# Designing a minibinder against UPF0310 protein F7R28_03565

The target is UPF0310 protein F7R28_03565, from Betaproteobacteria.

Target sequence: MSRRNWIAVASAEHARRGCAEPLNGFMQVCHGKRAPLQRVSPGDLVAYYAPTQRMGGGDRLQKFVSLGIVQAGEPYVFDAGGGFTPFRRDVAYVAAEEASILPLLEQFDFVEDPQRWGYKFRFGLFDISDHDMRLIARAMRADLKALGLETGSRSSGTPAAQATGAASSRQASLIA

Starting binder sequence: MLEEDIKELKEIMKKRGWSEEEIEKTLKRYKENVKKYENDENEYNHIFIQFKELAYYGLYYYR

The predicted pose of the binder on its target:
């Protein structure tokens, strides 16, 4: 079974909780349900799309905010308190810069009609082609080789998420 | 599509334990927000995605 690529949807404030400790990150999608996470396999790539900065804030961000590699293990229950027990999976997040989705829309395989591109994001988690994940990773200035996304690479099972210690240097170019 | 989306938001909020008063207020705000964009499917979906996240997580983050 080959590696798959996923877009997950959450506000930036929500998504950033999952990547706050990049080597020990997590993903939580579709209101914390288990079933969507069961379709995700170790070694898969996940990019978080954030429509807004804040949950229900009425603002607009429309950026990819994190990019990571799904880790081994099964979906597990997390006790978030107050009777909220979402399912999570572990993710190792890589160095990546936030990047607007807007310049990419006409290039994505999954966007059949640019006037309706937002429809799939309603589902909270959907898979995309390697072509589309390369566009995202490149826009985010991530290391495509480390992610197994180089053109001409087809190998499944490339475990690329080991280099978090060197990951922060790419962010300096955007801050300038 | 609007009637179906309102049903979905309502069901989510009920499952998450929102009061009927808060559900009614939130759905009223949703309807007001989407009226502006009846001819813009991307803007409608942008609003729906925000309210869906709010319906799932709002009680745990704003209460």
């Amino acid at each position: 079974m080959s590696r798959r690529n996923w877009i997950a949807v959450a506000s930036a404030e929500h998504a950033r909780r999952g990547c706050a400790e990049p080597l020990n990150g997590f993903m939580q999608v579709c209101h914390g349900k288990r079933a969507p996470l069961q379709r995700v396999s170790p070694g898969d790539l996940v990019a978080y799309y954030a429509p807004t900065q804040r949950m229900g804030g009425g603002d607009r961000l429309q950026k990819f905010v994190s990019l990571g590699i799904v880790q081994a293990g099964e979906p597990y229950v997390f006790d978030a308190g107050g009777g909220f027990t979402p399912f999570r999976r572990d993710v190792a997040y890589v160095a990546a810069e936030e990047a607007s989705i807007l310049p990419l829309l006409e290039q994505f395989d999954f966007v059949e009609d640019p006037q309706r591109w937002g429809y799939k994001f309603r589902f909270g988690l959907f898979d995309i082609s390697d072509h589309d994940m390369r566009l995202i990773a490149r826009a985010m200035r991530a290391d495509l080789k480390a992610l197994g996304l180089e053109t001409g690479s087809r190998s499944s099972g490339t475990p690329a998420a080991q280099a978090t210690g060197a990951a922060s240097s790419r962010q300096a170019s955007l801050i300038a | 599509m609007l009637e179906e989306d309102i049903k979905e938001l309502k069901e989510i909020m009920k499952k998450r334990g929102w009061s009927e008063e808060e559900i009614e207020k939130t759905l009223k705000r949703y309807k007001e927000n989407v009226k502006k964009y009846e001819n813009d499917e991307n803007e409608y979906n942008h609003i729906f995605i925000q309210f869906k996240e709010l319906a799932y997580y709002g009680l745990y983050y704003y209460r």

However plausible they seem, all structures and binding effects described here are computed predictions, not measurements.

## 1. Methionine in place of Gln50, arginine in place of Lys52

With both mutations in the binder's third helix, engagement with the target likely intensifies over the starting design. Gln50 rests against target Thr52 and hydrogen-bonds to the Gly58 backbone. Methionine keeps Thr52, also reaches target Ala10, Ser11 and Pro51, and pairs its backbone with that of Gly56. Arg52 retains lysine's hydrogen bond to the target's Arg122 backbone while adding packing and hydrogen bonding with His31. Either mutation could supply the gain, and both pass into the working design.

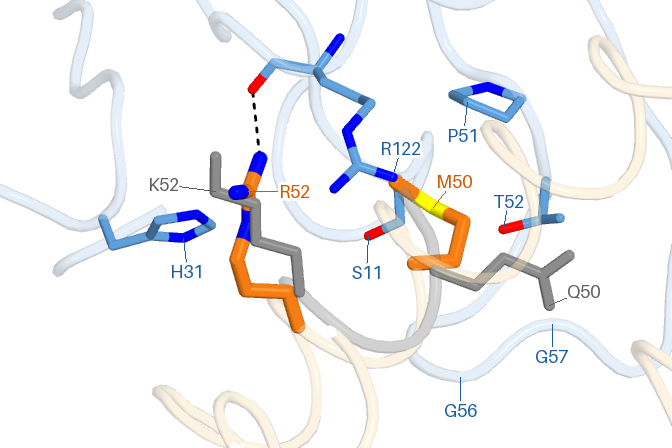
Methionine in place of Gln50 and arginine in place of Lys52, with old side chains gray, new ones orange, and target residues including His31, Pro51, Thr52 and Arg122 blue. Here and below, any dashes link polar atoms that lie close in one sampled model; the discussion ignores those that don't recur across predictions.

## 2. Asparagine in place of Asp5, arginine in place of Tyr57

This variant should bind far less avidly than the working design. In the first helix, the salt bridge from Asp5 to target Arg122 becomes a hydrogen bond. Arg57 gives up tyrosine's packing against target His14 and His31 and its hydrogen bond to Gln28. Although it hydrogen-bonds to His14, it also brings positive charge near target Arg17. Both mutations plausibly worsen the electrostatics, and neither is kept.

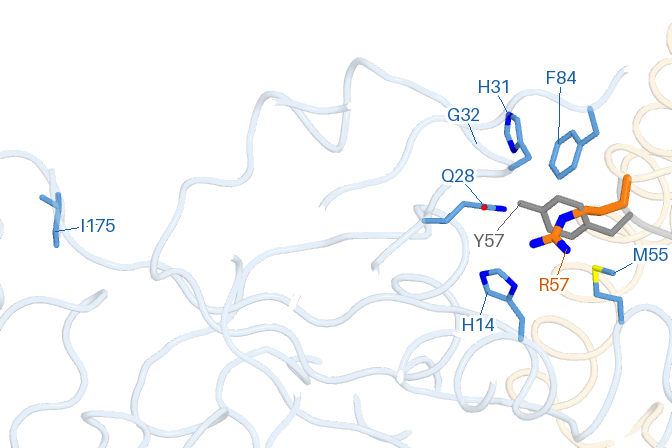
Arginine in place of Tyr57, among target His14, Gln28, His31, Met55 and Phe84.

## 3. Glutamate in place of both Leu54 and Tyr60

Predicted binding with these two glutamates worsens sharply. Binder position 54 keeps contact with target Gly56 but loses Met55, while position 60 trades packing and a backbone hydrogen bond at target Ala80 for contact with Phe84. Carboxylates are costly to strip of water, which may explain their poor fit to these largely nonpolar loop surfaces. The pair is discarded.

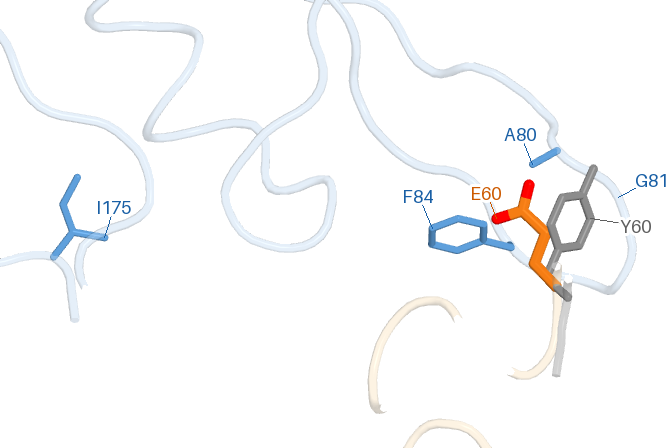
Glutamate in place of Tyr60, near target Ala80, Gly81 and Phe84.

## 4. Leucine in place of Tyr56

Against the working design, the leucine variant loses on predicted affinity. Both side chains touch target His31, but a branched aliphatic group probably covers the histidine less well than a broad, flat ring does. The binder's neighboring Tyr57 also loses its packing against His31. Tyr56 stays.

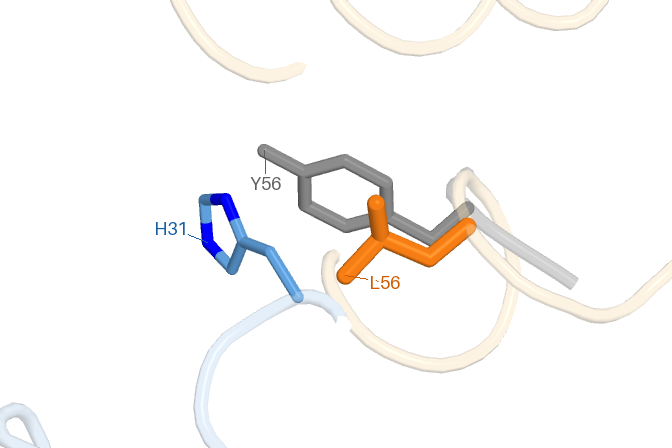
Leucine in place of Tyr56, beside target His31.

## 5. Methionine in place of Tyr56

The methionine variant's engagement with the target likely fades. Contact with target His31 again survives, while elsewhere binder Glu43 loses its hydrogen bond to target Gln62. A flexible hydrophobic chain apparently cannot stand in for tyrosine either, so the mutation is dropped.

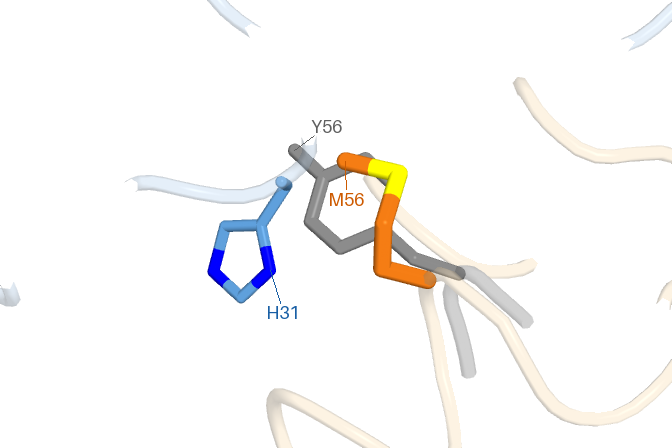
Methionine in place of Tyr56, beside target His31.

## 6. Histidine in place of Tyr56, valine in place of Tyr62

The binder with these mutations should bind less avidly than the working design. His56 still meets target His31, though with a smaller, more polar ring. Val62 makes no lasting contact, whereas Tyr62 hydrogen-bonds to target Glu13 and lies against Met55. This variant cannot separate the two effects, but the earlier losses at position 56 make histidine a suspect. Neither mutation is retained.

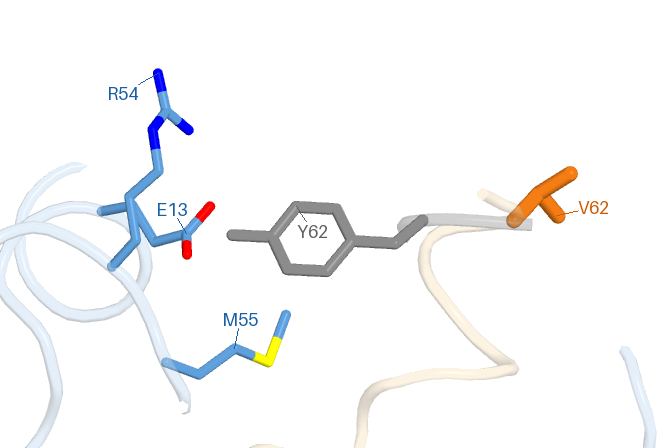
Valine in place of Tyr62, near target Glu13, Arg54 and Met55.

## 7. Tyrosine in place of Asn33

Binding with tyrosine at position 33 is predicted to improve. Asn33, in the binder's second helix, only grazes target Gly58, while the larger tyrosine settles against it. Glycine leaves its backbone exposed, and an aromatic ring is probably a good cover for that surface. Tyr33 joins the working design.

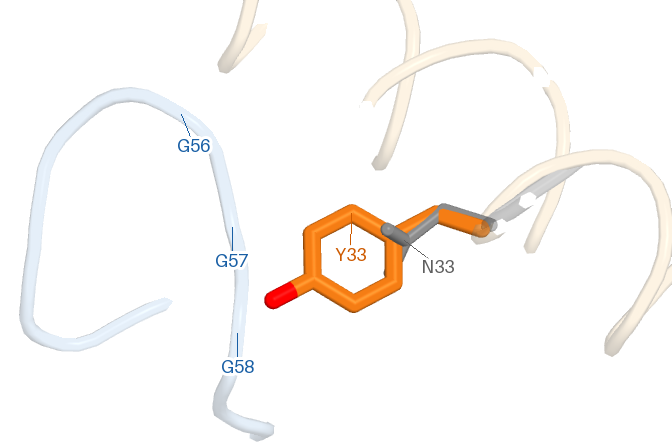
Tyrosine in place of Asn33, beside target Gly56, Gly57 and Gly58.

## 8. Glutamate in place of Tyr44

Against the working design, this variant roughly ties on computed affinity. Tyr44 lies in the third helix but only brushes target Arg122, and glutamate forms no stable contact with the target. A nearby opposite charge evidently does not guarantee a salt bridge. The working design keeps Tyr44.

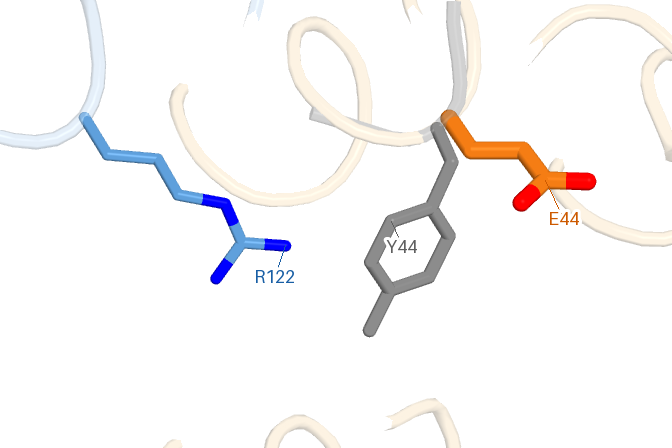
Glutamate in place of Tyr44, near target Arg122.

## 9. Glutamine in place of Glu53, alanine in place of Tyr56

This variant's engagement with the target likely weakens. Glu53 hydrogen-bonds to both the backbone and side chain of target Ser11. Glutamine keeps only the backbone bond and loses contact with target His14. Ala56 still touches target His31 but offers little surface. Since other replacements of Tyr56 also fare poorly, alanine could account for the loss without help from glutamine. Both are set aside.

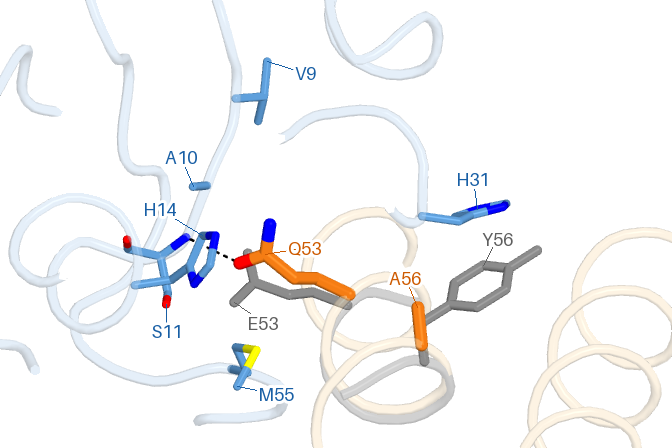
Glutamine in place of Glu53 and alanine in place of Tyr56, with target Ala10, Ser11, His14, His31 and Met55.

## 10. Serine in place of Glu53, leucine in place of Tyr57

The binder with this pair should bind about as avidly as the working design. Ser53 touches only target Met55, forfeiting the hydrogen bonds to Ser11. Leu57 preserves packing against target His31, Met55 and Phe84 but loses His14 and the bonds to Gln28 and the Gly32 backbone.

New contacts elsewhere, such as binder Tyr37 against target Arg60, may compensate, but the contacts do not fully explain the tie. The lost hydrogen bonds seem less essential than they look. The working design is unchanged.

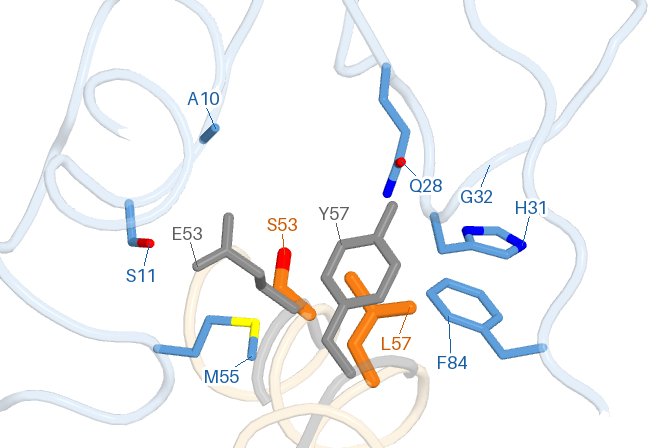
Serine in place of Glu53 and leucine in place of Tyr57, with target Ser11, Gln28, His31, Met55 and Phe84.

## 11. Proline in place of Asn42, valine in place of Ile49

Modelled binding with these mutations worsens greatly, and the variant cannot be placed reliably on the target. In the working design, Asn42 hydrogen-bonds to the backbone of target Gln115, Trp117 and Gly118, while Ile49 sits against target Phe121 and Arg122. Proline cannot reproduce those bonds and may distort the start of the third helix, and valine has a shorter reach than isoleucine. Either could contribute, and both are rejected.

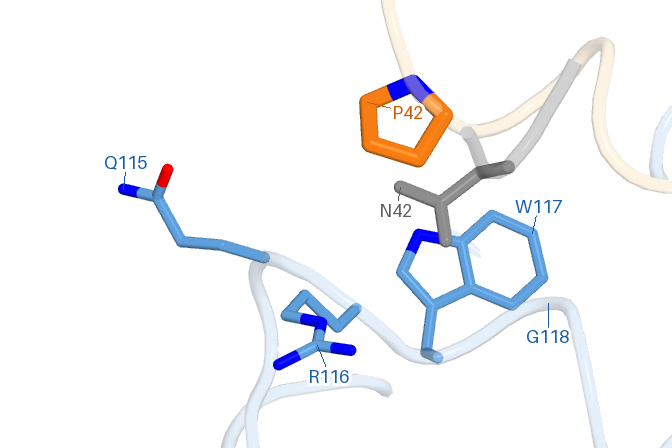
Proline in place of Asn42, with the variant laid onto the working design's pose beside target Gln115, Arg116, Trp117 and Gly118.

## 12. Glutamate in place of Asp5

Against the working design, the glutamate variant is expected to come out about even on affinity. Both acids form a salt bridge with target Arg122, suggesting that this pairing tolerates a little extra length. Asp5 remains.

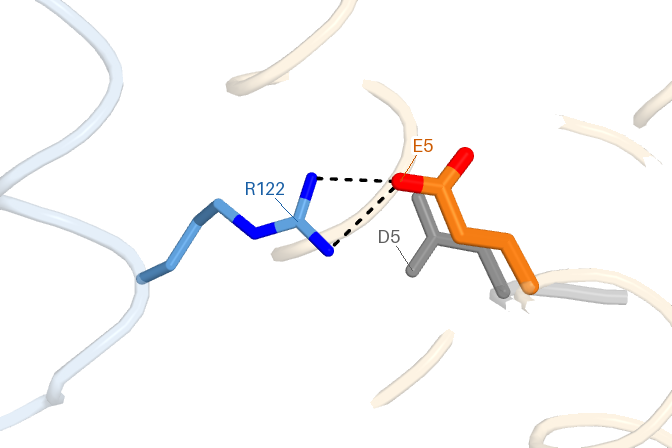
Glutamate in place of Asp5, beside target Arg122.

## 13. Phenylalanine in place of Arg52

The phenylalanine variant's engagement with the target likely falls steeply. Arg52 hydrogen-bonds to the backbone of target Arg122, as the original lysine does. Phenylalanine has no side-chain donor and finds no persistent contact instead. The position appears to need a long, positively charged donor, and arginine is retained.

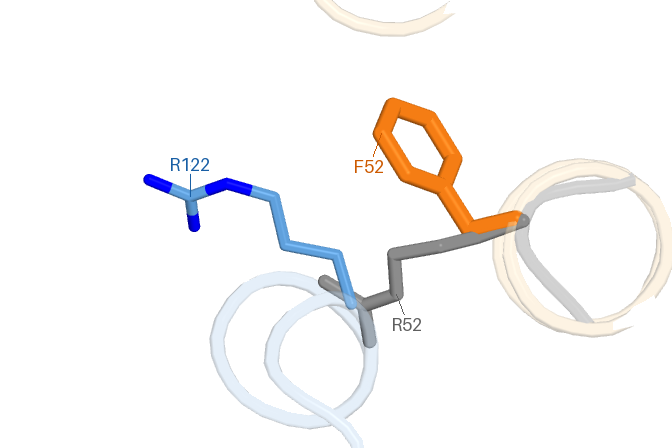
Phenylalanine in place of Arg52 near target Arg122, with the previous binder laid onto the new pose.

## 14. Phenylalanine in place of Tyr60

This variant should bind roughly as avidly as the working design. Removing the hydroxyl costs the hydrogen bond and packing at target Ala80, but the ring still lies against target Phe84. The hydroxyl therefore seems dispensable. With no clear gain, Tyr60 stays.

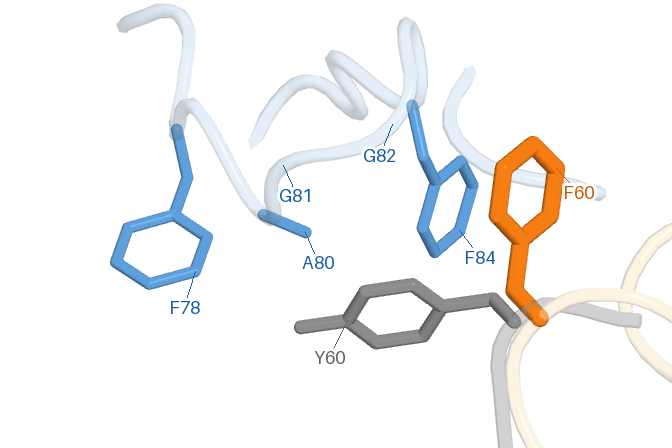
Phenylalanine in place of Tyr60, near target Phe78, Ala80 and Phe84.

## 15. Lysine in place of Glu53, phenylalanine in place of Tyr60

Predicted binding with this pair worsens drastically, and no trustworthy bound arrangement emerges. Because Phe60 alone is about neutral, lysine is the likely cause. Glu53 nestles among target Ala10, Ser11, His14 and Met55, where a long cationic side chain may be too bulky or poorly matched to the hydrogen-bond donors. That reading also fits the tolerance of small, neutral serine in variant 10. The pair is not adopted.

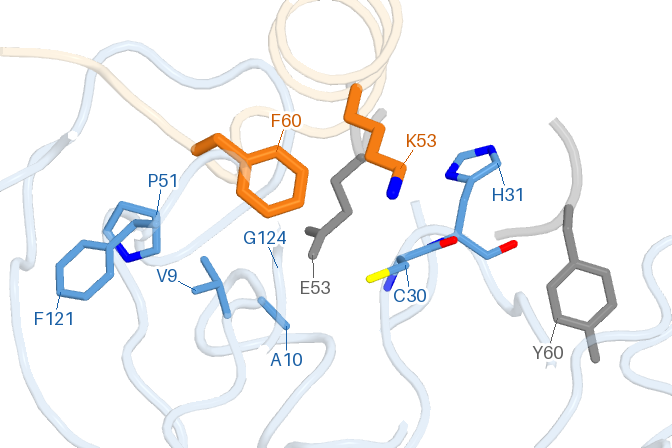
Lysine in place of Glu53 and phenylalanine in place of Tyr60, with target Val9, Ala10, His31, Pro51 and Phe121.

## 16. Glycine in place of Tyr62

Against the working design, the glycine variant essentially ties on predicted affinity. The hydrogen bond to target Glu13 disappears, and contact with target Met55 becomes marginal. This position near the binder's end apparently contributes little, which points further to His56 as the liability in variant 6. Tyr62 is left in place.

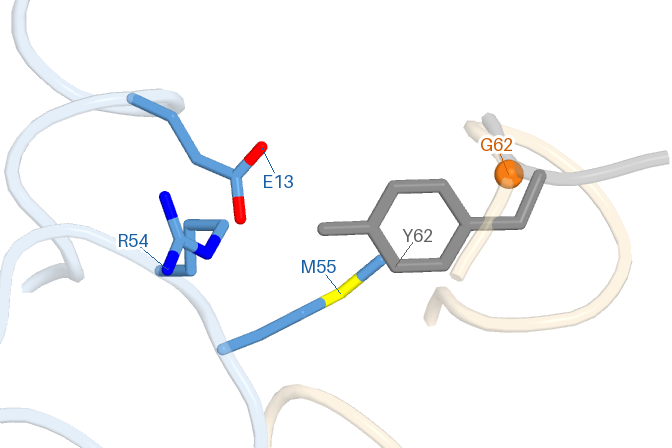
Glycine in place of Tyr62, near target Glu13, Arg54 and Met55.

## 17. Methionine in place of Glu43

The methionine variant's engagement with the target likely intensifies. Glu43, early in the third helix, forms a salt bridge with target Arg60 and a hydrogen bond with Gln62, whereas methionine simply lies against both. Binder Asp40 takes over the salt bridge, and binder Tyr37 gains packing against Arg60 and a hydrogen bond to the target's Gly58 backbone. The benefit may come from adding packing while still pairing the arginine's charge. Met43 is carried forward.

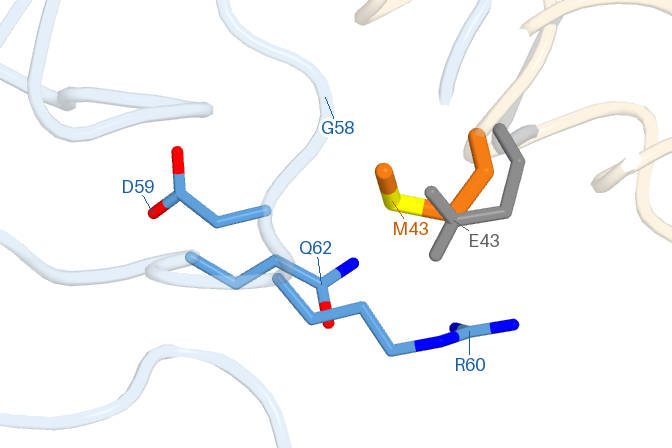
Methionine in place of Glu43, with target Gly58, Asp59, Arg60 and Gln62.

## What this target wants from a binder

The best design combines Tyr33, Met43, Met50 and Arg52. It is predicted to bind far better than the starting design, and its interface is modelled with confidence.

Final binder sequence: MLEEDIKELKEIMKKRGWSEEEIEKTLKRYKEYVKKYENDENMYNHIFIMFRELAYYGLYYYR

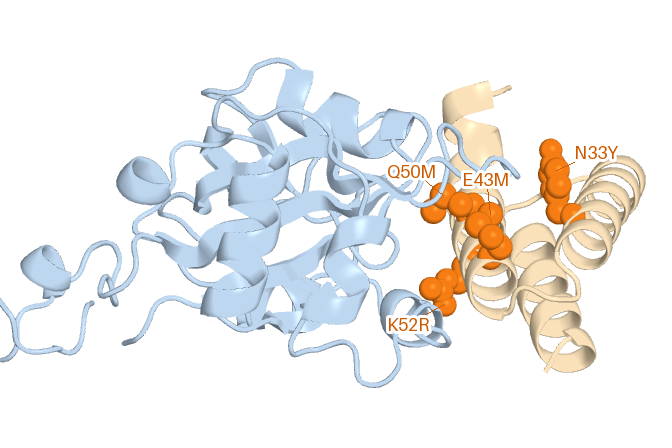
The whole final complex, with the target pale blue, the binder pale orange, and side chains that differ from the start as orange spheres.

The predictions favor an interface carried by the binder's third helix. The clearest preferences are for a long cationic donor at position 52, reaching the target's Arg122 backbone, and tyrosine at 56, against target His31. Added packing is also favored, from methionine at 43 against target Arg60 and Gln62, and from the second helix's Tyr33 over the target's glycine-rich loop.

Paired mutations give less certain support for asparagine at binder position 42 to bond with the target backbone, an acid at 5 to meet target Arg122, and hydrophobic side chains at 49, 50, 54 and 57. Binder positions 44 and 62 appear permissive, and the ring at 60 can do without its hydroxyl.

The predictions disfavor phenylalanine at 52, smaller or aliphatic replacements at 56 and, by inference, lysine at 53. Proline at 42, arginine at 57 and glutamate at 54 or 60 are also best avoided, although each appears only alongside another mutation. Overall, the favored binder packs closely over the target's loops, pairs acids with target Arg60 and Arg122, and adds no new charge against target Met55 and Phe84.